The binder covers an exposed strand near the C-terminus of elongation factor 1-beta from Nanoarchaeota, along with the tail that follows it and a neighbouring acidic patch. It is an 87-residue minibinder that pairs its own strand with the target's and surrounds the pairing with helices.

Target sequence: MGRYVVITLKISPNDVDVDLEKVNEKVKEIIKNFGGQYLSHEIQPIAFGLNSLNVKFLYPDQEFNEEELLNQINSIEGVSSSEVISVSLAQL

Starting binder: SNNAPVRLEVSLSGGGTEARKAIRRVLRDEAVRERIADQFMAAIRANLERRAPRLSPEELAEKRAQLPDYRERILRILLRLARSASQ

Here is the predicted structure of the unmutated complex.
């Protein structure tokens, strides 16, 4: 079995009425196309009905075009920005 | 309960958007990434030494041999975090 990392994305909507469950479904497809395996998501309340979408996925421990991944996510209707906020490894 | 595998998390998630931007800017400096990786490695070595009495000699030698590669993986993660924000 190859080595993997768990990557956490934080995805921010551009308005309070963005359906983050629909956004998550599109993010799953993008992750699959980049060779990752979706693990989970969390909708995190921020304030005034505004939430963020945090997505965790498994990816082989290798270089990949994260700029292109984030650009594709940012092209989803209702997404203002996206970023990688965490990467985890199995403890040595 | 803690049957879950132990993981090392390298994370910016403790701060707000402006704090994350500031941290990413600092991480663009290779010397900073090297110093942070060394801090991670000190903790990893200490953890490995605490576990050493419960490992076979072969397992311990294998894990010690992996330390340089593990450090390189951490450096790659730090660089990824420095670069991975898009608008």
């Amino acid at each position: 079995m190859g080595r993997y990392v768990v990557i956490t994305l934080k995805i921010s909507p551009n308005d309070v009425d963005v359906d983050l469950e629909k956004v998550n479904e599109k993010v799953k497809e993008i992750i699959k196309n980049f060779g990752g395996q979706y693990l989970s998501h969390e909708i995190q309340p921020i304030a005034f009905g505004l939430n963020s979408l945090n997505v965790k996925f498994l990816y082989p421990d290798q270089e990949f075009n994260e700029e292109e991944l984030l650009n594709q996510i940012n092209s989803i209707e209702g997404v203002s920005s996206s970023e990688v906020i965490s990467v985890s490894l199995a403890q040595l | 309960s803690n049957n879950a595998p132990v993981r090392l998390e390298v994370s910016l998630s403790g701060g707000g958007t402006e704090a994350r931007k500031a941290i990413r800017r600092v991480l663009r400096d290779e010397a900073v990434r090297e110093r942070i990786a060394d801090q991670f490695m000190a903790a990893i070595r200490a953890n490995l030494e605490r576990r050493a009495p419960r490992l076979s000699p072969e397992e311990l030698a294998e894990k010690r041999a992996q330390l340089p590669d593990y450090r390189e993986r951490i450096l790659r993660i730090l660089l990824r975090l420095a670069r991975s924000a898009s608008q």

All structures and binding effects here are computed, and experiments would be needed to confirm them. Each round mutates the template, meaning the best design so far. Residues belong to the binder unless marked as the target's.

## Round 1

Problem: Do Arg51Glu, Tyr70Asn and Ile74Arg disrupt the binder's association with the target?

Solution: Yes, predicted association is severely disrupted, and the starting design remains the template. Arg51 hydrogen-bonds to the backbone of target Leu92, Tyr70 rests against target Leu89 and Leu92, and Ile74 grazes target Leu89. The variant cannot be placed reliably, but losing a ring and adding charge beside these leucines plausibly spoils a hydrophobic patch.

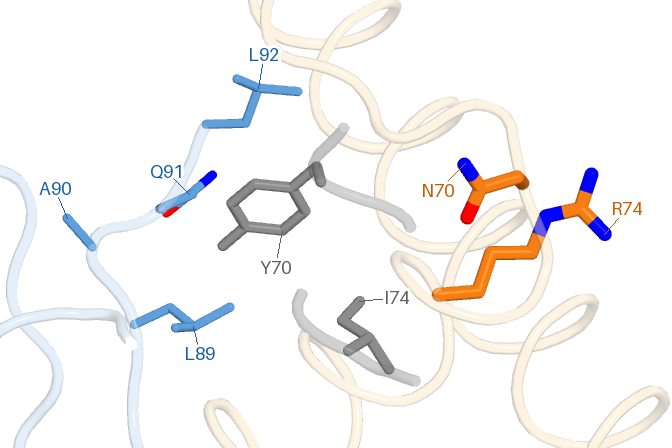
Tyr70Asn and Ile74Arg near target Leu89 and Leu92, with old side chains gray, new ones orange and target residues blue. Only one of the repeated predictions is pictured each time, with dashes for its possible hydrogen bonds; the text goes by what most predictions agree on, which may be fewer bonds.

## Round 2

Problem: What are Val10Ala, Leu12Pro and Arg76Tyr likely to do to binding?

Solution: Likely diminish it greatly, according to the prediction, so the template stays. Val10 and Leu12 pair their backbones with target Val87 and Ile85. Proline lacks an amide hydrogen and alanine favors strands less than valine, so the pairing may fail, outweighing any relief of repulsion between Arg76 and target Arg3.

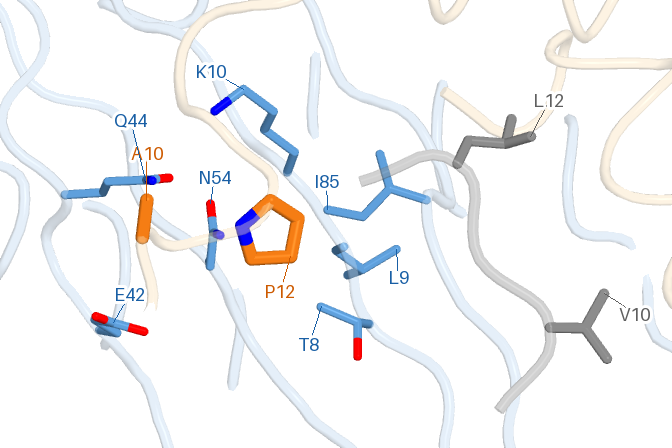
Val10Ala and Leu12Pro, with target Thr8, Lys10 and Ile85.

## Round 3

Problem: Would the variant with Arg20Glu, Gln66Asn and Gln87Lys bind less well than the template?

Solution: Yes, it is predicted to bind far less well and is dropped. Arg20 forms a salt bridge with target Glu83, which glutamate would probably repel. Gln66 touches target Leu92 and Gln87 brushes target Asn74 and Ser80, so their replacements may also contribute.

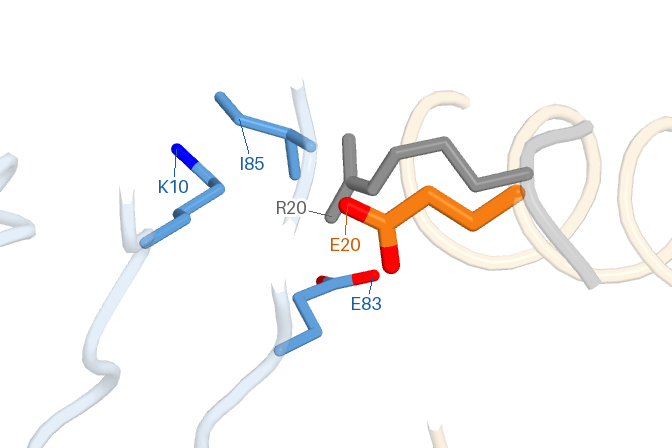
Arg20Glu beside target Lys10, Glu83 and Ile85.

## Round 4

Problem: Do Arg7Trp, Val10Met and Arg80Phe disrupt association?

Solution: Yes, modelled association suffers badly, and none is kept. Arg7 hydrogen-bonds to target Ser88, and Arg80 to the backbone of target Gln62. Aromatic rings are unlikely to reproduce these bonds, while methionine removes a strand-favoring branched side chain opposite target Val87.

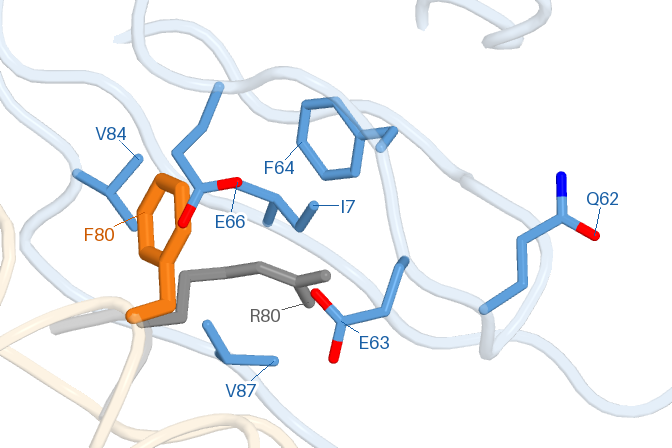
Arg80Phe near target Gln62, Phe64 and Glu66.

## Round 5

Problem: What are Val6Tyr, Arg7Tyr and Arg51Tyr likely to do to binding?

Solution: They are expected to diminish it sharply, leaving the template unchanged. The original residues hold target Gln91, Ser88 and Leu92, respectively, through hydrogen bonds. Bulky tyrosines may fit poorly along this stretch, though there is no dependable structure to show how.

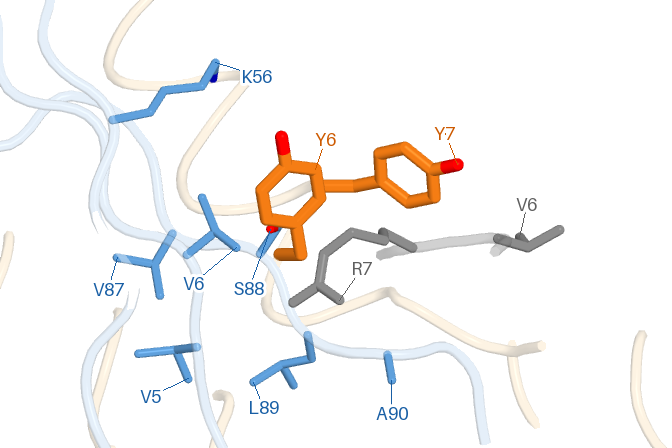
Val6Tyr and Arg7Tyr alongside target Ser88, Leu89 and Ala90.

## Round 6

Problem: Would the variant with Val10Ile, Ile36Val and Ala42Val bind less well?

Solution: No, it is predicted to bind better and becomes the template. Ile10 keeps valine's backbone pairing with target Val87, while positions 36 and 42 have no stable target contact before or after. Isoleucine adds bulk while still suiting a strand, but the contacts do not explain the gain.

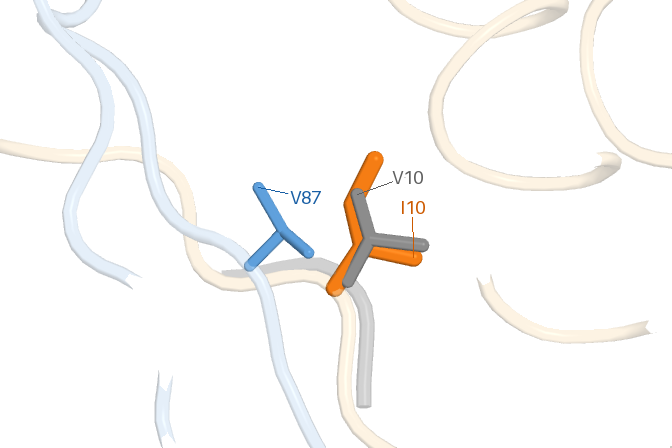
Val10Ile opposite target Val87.

## Round 7

Problem: Do Gly16Ser, Ile44Val and Asn47His disrupt association?

Solution: No, computed association is promoted, and all three carry forward. His47 trades asparagine's hydrogen bond to target Gln91 for packing against it, and bonds to the backbone of target Leu92. The smaller Val44 only skims that leucine, and position 16 stays off the interface. Elsewhere, Arg80 gains a salt bridge with target Glu66, and Glu9 loses its packing against target Ser86. The new bonds may help, but no single mutation can be credited.

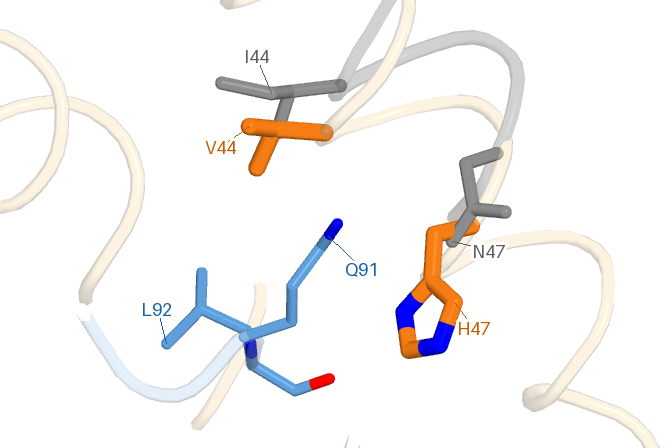
Asn47His and Ile44Val beside target Gln91 and Leu92.

## Round 8

Problem: What are Arg51Glu, Arg73Pro and Leu81Arg likely to do to binding?

Solution: A steep decline is predicted, so the template holds. Arg73 forms a salt bridge with target Asp61, and proline would remove it and probably distort the helix. Leu81Arg puts charge where leucine meets target Val84 and Ile85, and Arg51Glu again threatens the bond to target Leu92.

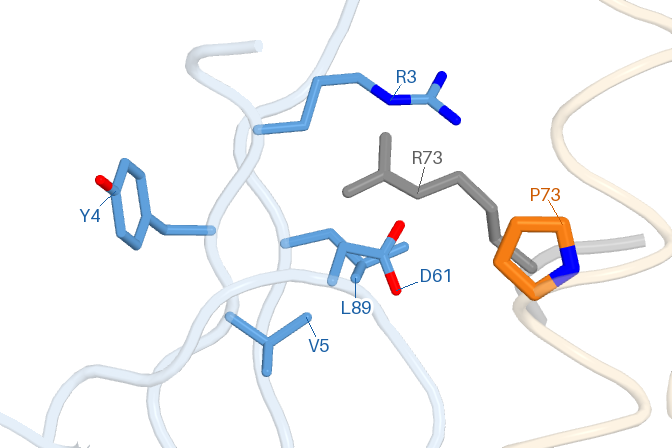
Arg73Pro near target Arg3, Asp61 and Leu89.

## Round 9

Problem: Would the variant with Gln39Leu, His47Ser and Ser84Glu bind less well?

Solution: No, its modelled binding is better, making it the new template. Ser47 hydrogen-bonds to target Gln91 in place of histidine's contacts, and position 39 remains off the interface. Glu84 gives up serine's bonds to target Glu66 and Val84, and Arg80 loses its bond to target Gln62. The gain may come from adjustments elsewhere: Val44 settles against target Leu92, Arg51 against target Gln91, and Arg76 forms a salt bridge with target Asp61.

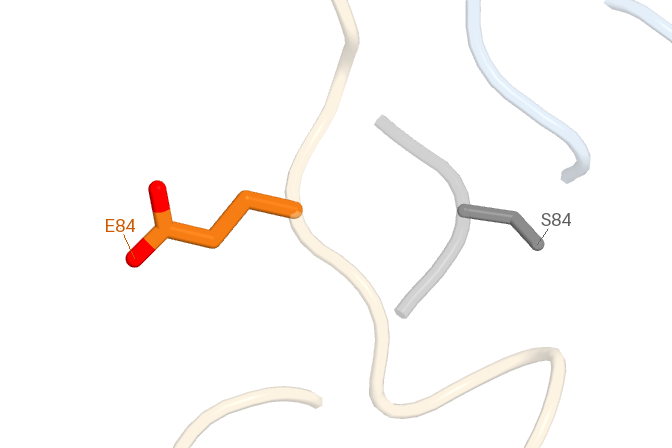
Ser84Glu, with no target residue close enough to be drawn.

## Round 10

Problem: Do Arg20Leu, Arg73Glu and Arg80Pro disrupt association?

Solution: Yes, heavy disruption is predicted, and the variant is discarded. These arginines form salt bridges with target Glu83, Asp61 and Glu66, respectively. Removing them probably undoes the charge match with this acidic surface, and proline may also bend the helix.

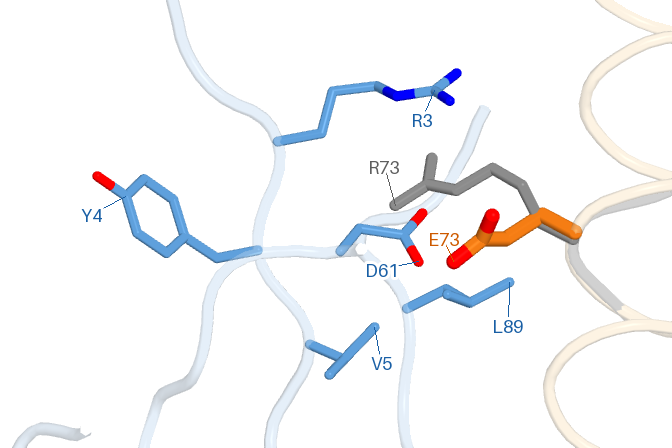
Arg73Glu with target Arg3, Asp61 and Leu89.

## Round 11

Problem: What are Leu8Met, Ile10Val and Val44Ile likely to do to binding?

Solution: Likely weaken it greatly, as computed, so none is adopted. Leu8 and Ile10 pair with target Leu89 and Val87, and Val44 touches target Leu92. Val10 and Ile44 were both in the starting design, which casts suspicion on Met8, although their surroundings have since changed. The contacts do not explain so large a loss.

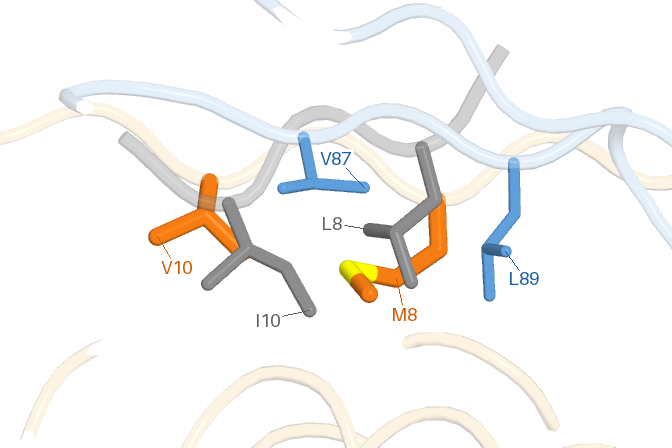
Leu8Met and Ile10Val opposite target Val87 and Leu89.

## Round 12

Problem: Would the variant with Glu9Phe, Ile10Val and Arg76Glu bind less well?

Solution: Yes, much less well in the prediction, and the template stays. Phenylalanine cannot make Glu9's side-chain hydrogen bond to target Ser86. Glu76 might suit target Arg3 but would probably repel target Asp61, the arginine's partner. Trimming Ile10 may add to the cost.

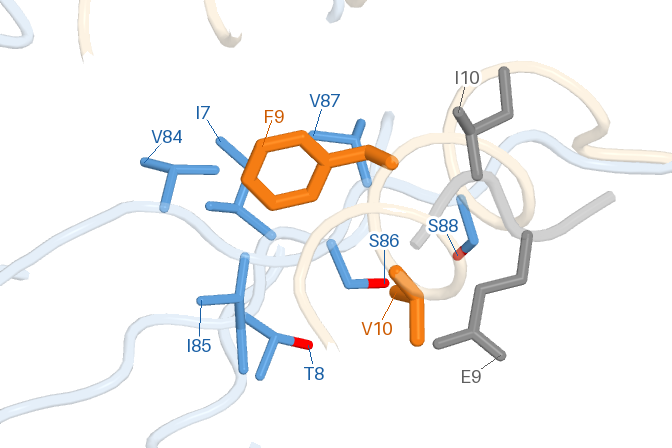
Glu9Phe and Ile10Val along target Ser86, Val87 and Ser88.

## Round 13

Problem: Do Ile10Val, Gln66Arg and Ser86Asp disrupt association?

Solution: Yes, modelled association is strongly disrupted, and they are set aside. Ser86 nestles against target Leu70 and hydrogen-bonds to target Asn74 and Ser82, where a larger, charged aspartate may not fit. Gln66Arg brings charge next to target Leu92. Ile10Val recurs, but its own effect is not isolated.

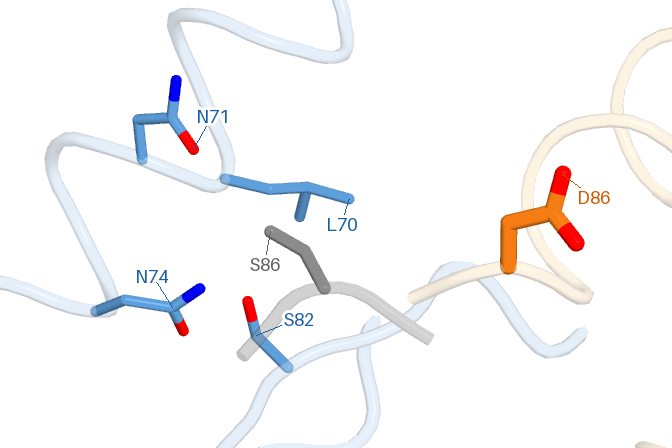
Ser86Asp near target Leu70, Asn74 and Ser82.

## Round 14

Problem: What are Leu8Phe, Arg20Thr and Arg73Tyr likely to do to binding?

Solution: They are predicted to diminish it greatly, so the template is retained. Phe8 keeps its backbone pairing and adds packing against target Leu89. Tyr73 bonds to the backbones of target Tyr4 and Ala90 but forfeits the salt bridge with target Asp61. Thr20 no longer reaches target Glu83, Arg24 loses its salt bridge to that residue, and Arg7 loses its hydrogen bonds to target Ser88. The added contacts apparently cannot repay these losses.

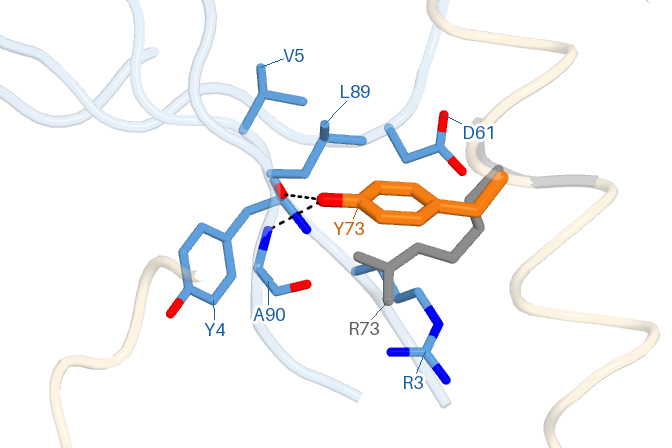
Arg73Tyr among target Tyr4, Asp61, Leu89 and Ala90.

## Round 15

Problem: Would the variant with Glu9Leu, Arg20His and Val44Thr bind less well?

Solution: Yes, far weaker binding is expected, and it is not kept. Leucine cannot replace Glu9's hydrogen bond to target Ser86. Histidine, shorter than arginine and mostly neutral, is probably a poor partner for target Glu83, and threonine puts a hydroxyl where Val44 meets target Leu92.

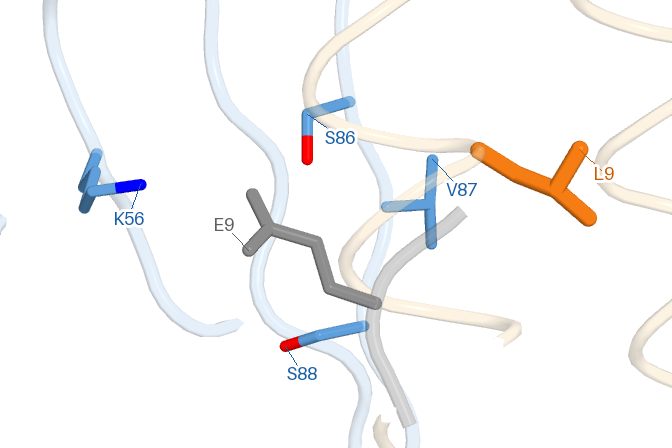
Glu9Leu near target Lys56, Ser86 and Ser88.

## Round 16

Problem: Do Arg7Trp, Ile10Asn and Leu81Ile disrupt association?

Solution: Yes, computed association falls sharply, and the template stands. Tryptophan probably sacrifices Arg7's bonds to target Ser88, and asparagine, a poor strand former, may loosen the pairing with target Val87. Isoleucine could also alter how position 81 fits against target Val84 and Ile85.

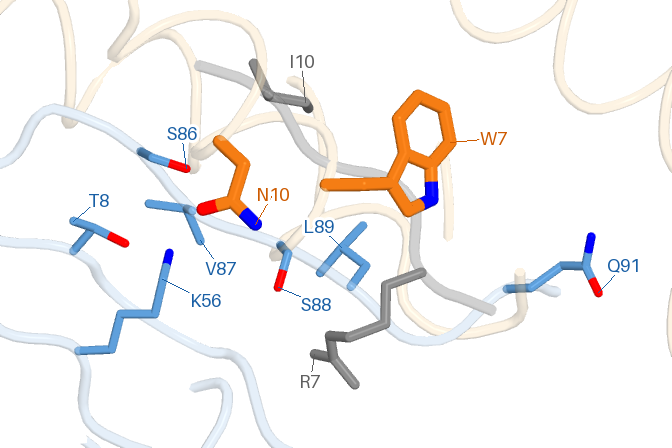
Arg7Trp and Ile10Asn beside target Val87, Ser88 and Leu89.

## What the target wants

The best design comes from round 9 and is predicted to bind far better than the start. It carries Val10Ile, Gly16Ser, Ile36Val, Gln39Leu, Ala42Val, Ile44Val, Asn47Ser and Ser84Glu.

Final binder: SNNAPVRLEISLSGGSTEARKAIRRVLRDEAVRERVADLFMVAVRASLERRAPRLSPEELAEKRAQLPDYRERILRILLRLAREASQ

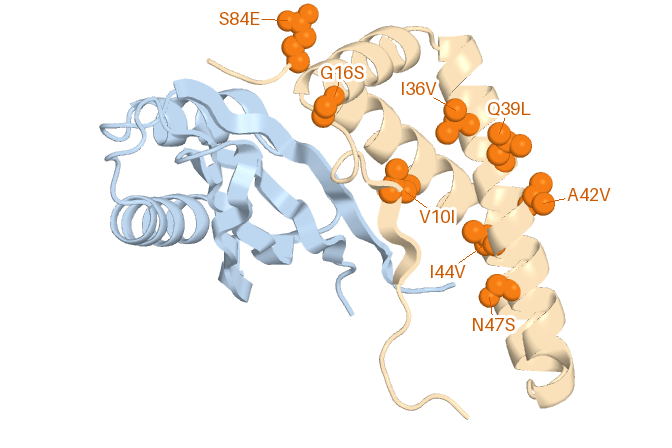
The final complex, with the target pale blue, the binder pale orange and side chains that differ from the start as orange spheres.

The predictions favor unbroken backbone pairing between binder residues 6 to 12 and target Ile85 to Gln91, with leucine at 8, isoleucine at 10, and hydrogen-bonding side chains at 7 and 9 facing the target's serines. They favor hydrophobic cover from Val44, Leu67, Tyr70, Ile77 and Leu81 over the target's strand and terminal Leu92, with polar residues at 47 and 51 holding the tail.

Around this core, they favor arginines at 20 and 24 for target Glu83, at 73 and 76 for target Asp61, and at 80 and 83 for target Glu66, plus a small polar residue at 86. They disfavor losing these salt bridges, placing proline in the paired segment or interface helix, adding charge to the hydrophobic cover, and swapping polar contacts for aromatic rings. Because the mutations always came in groups, each single-position preference remains an inference.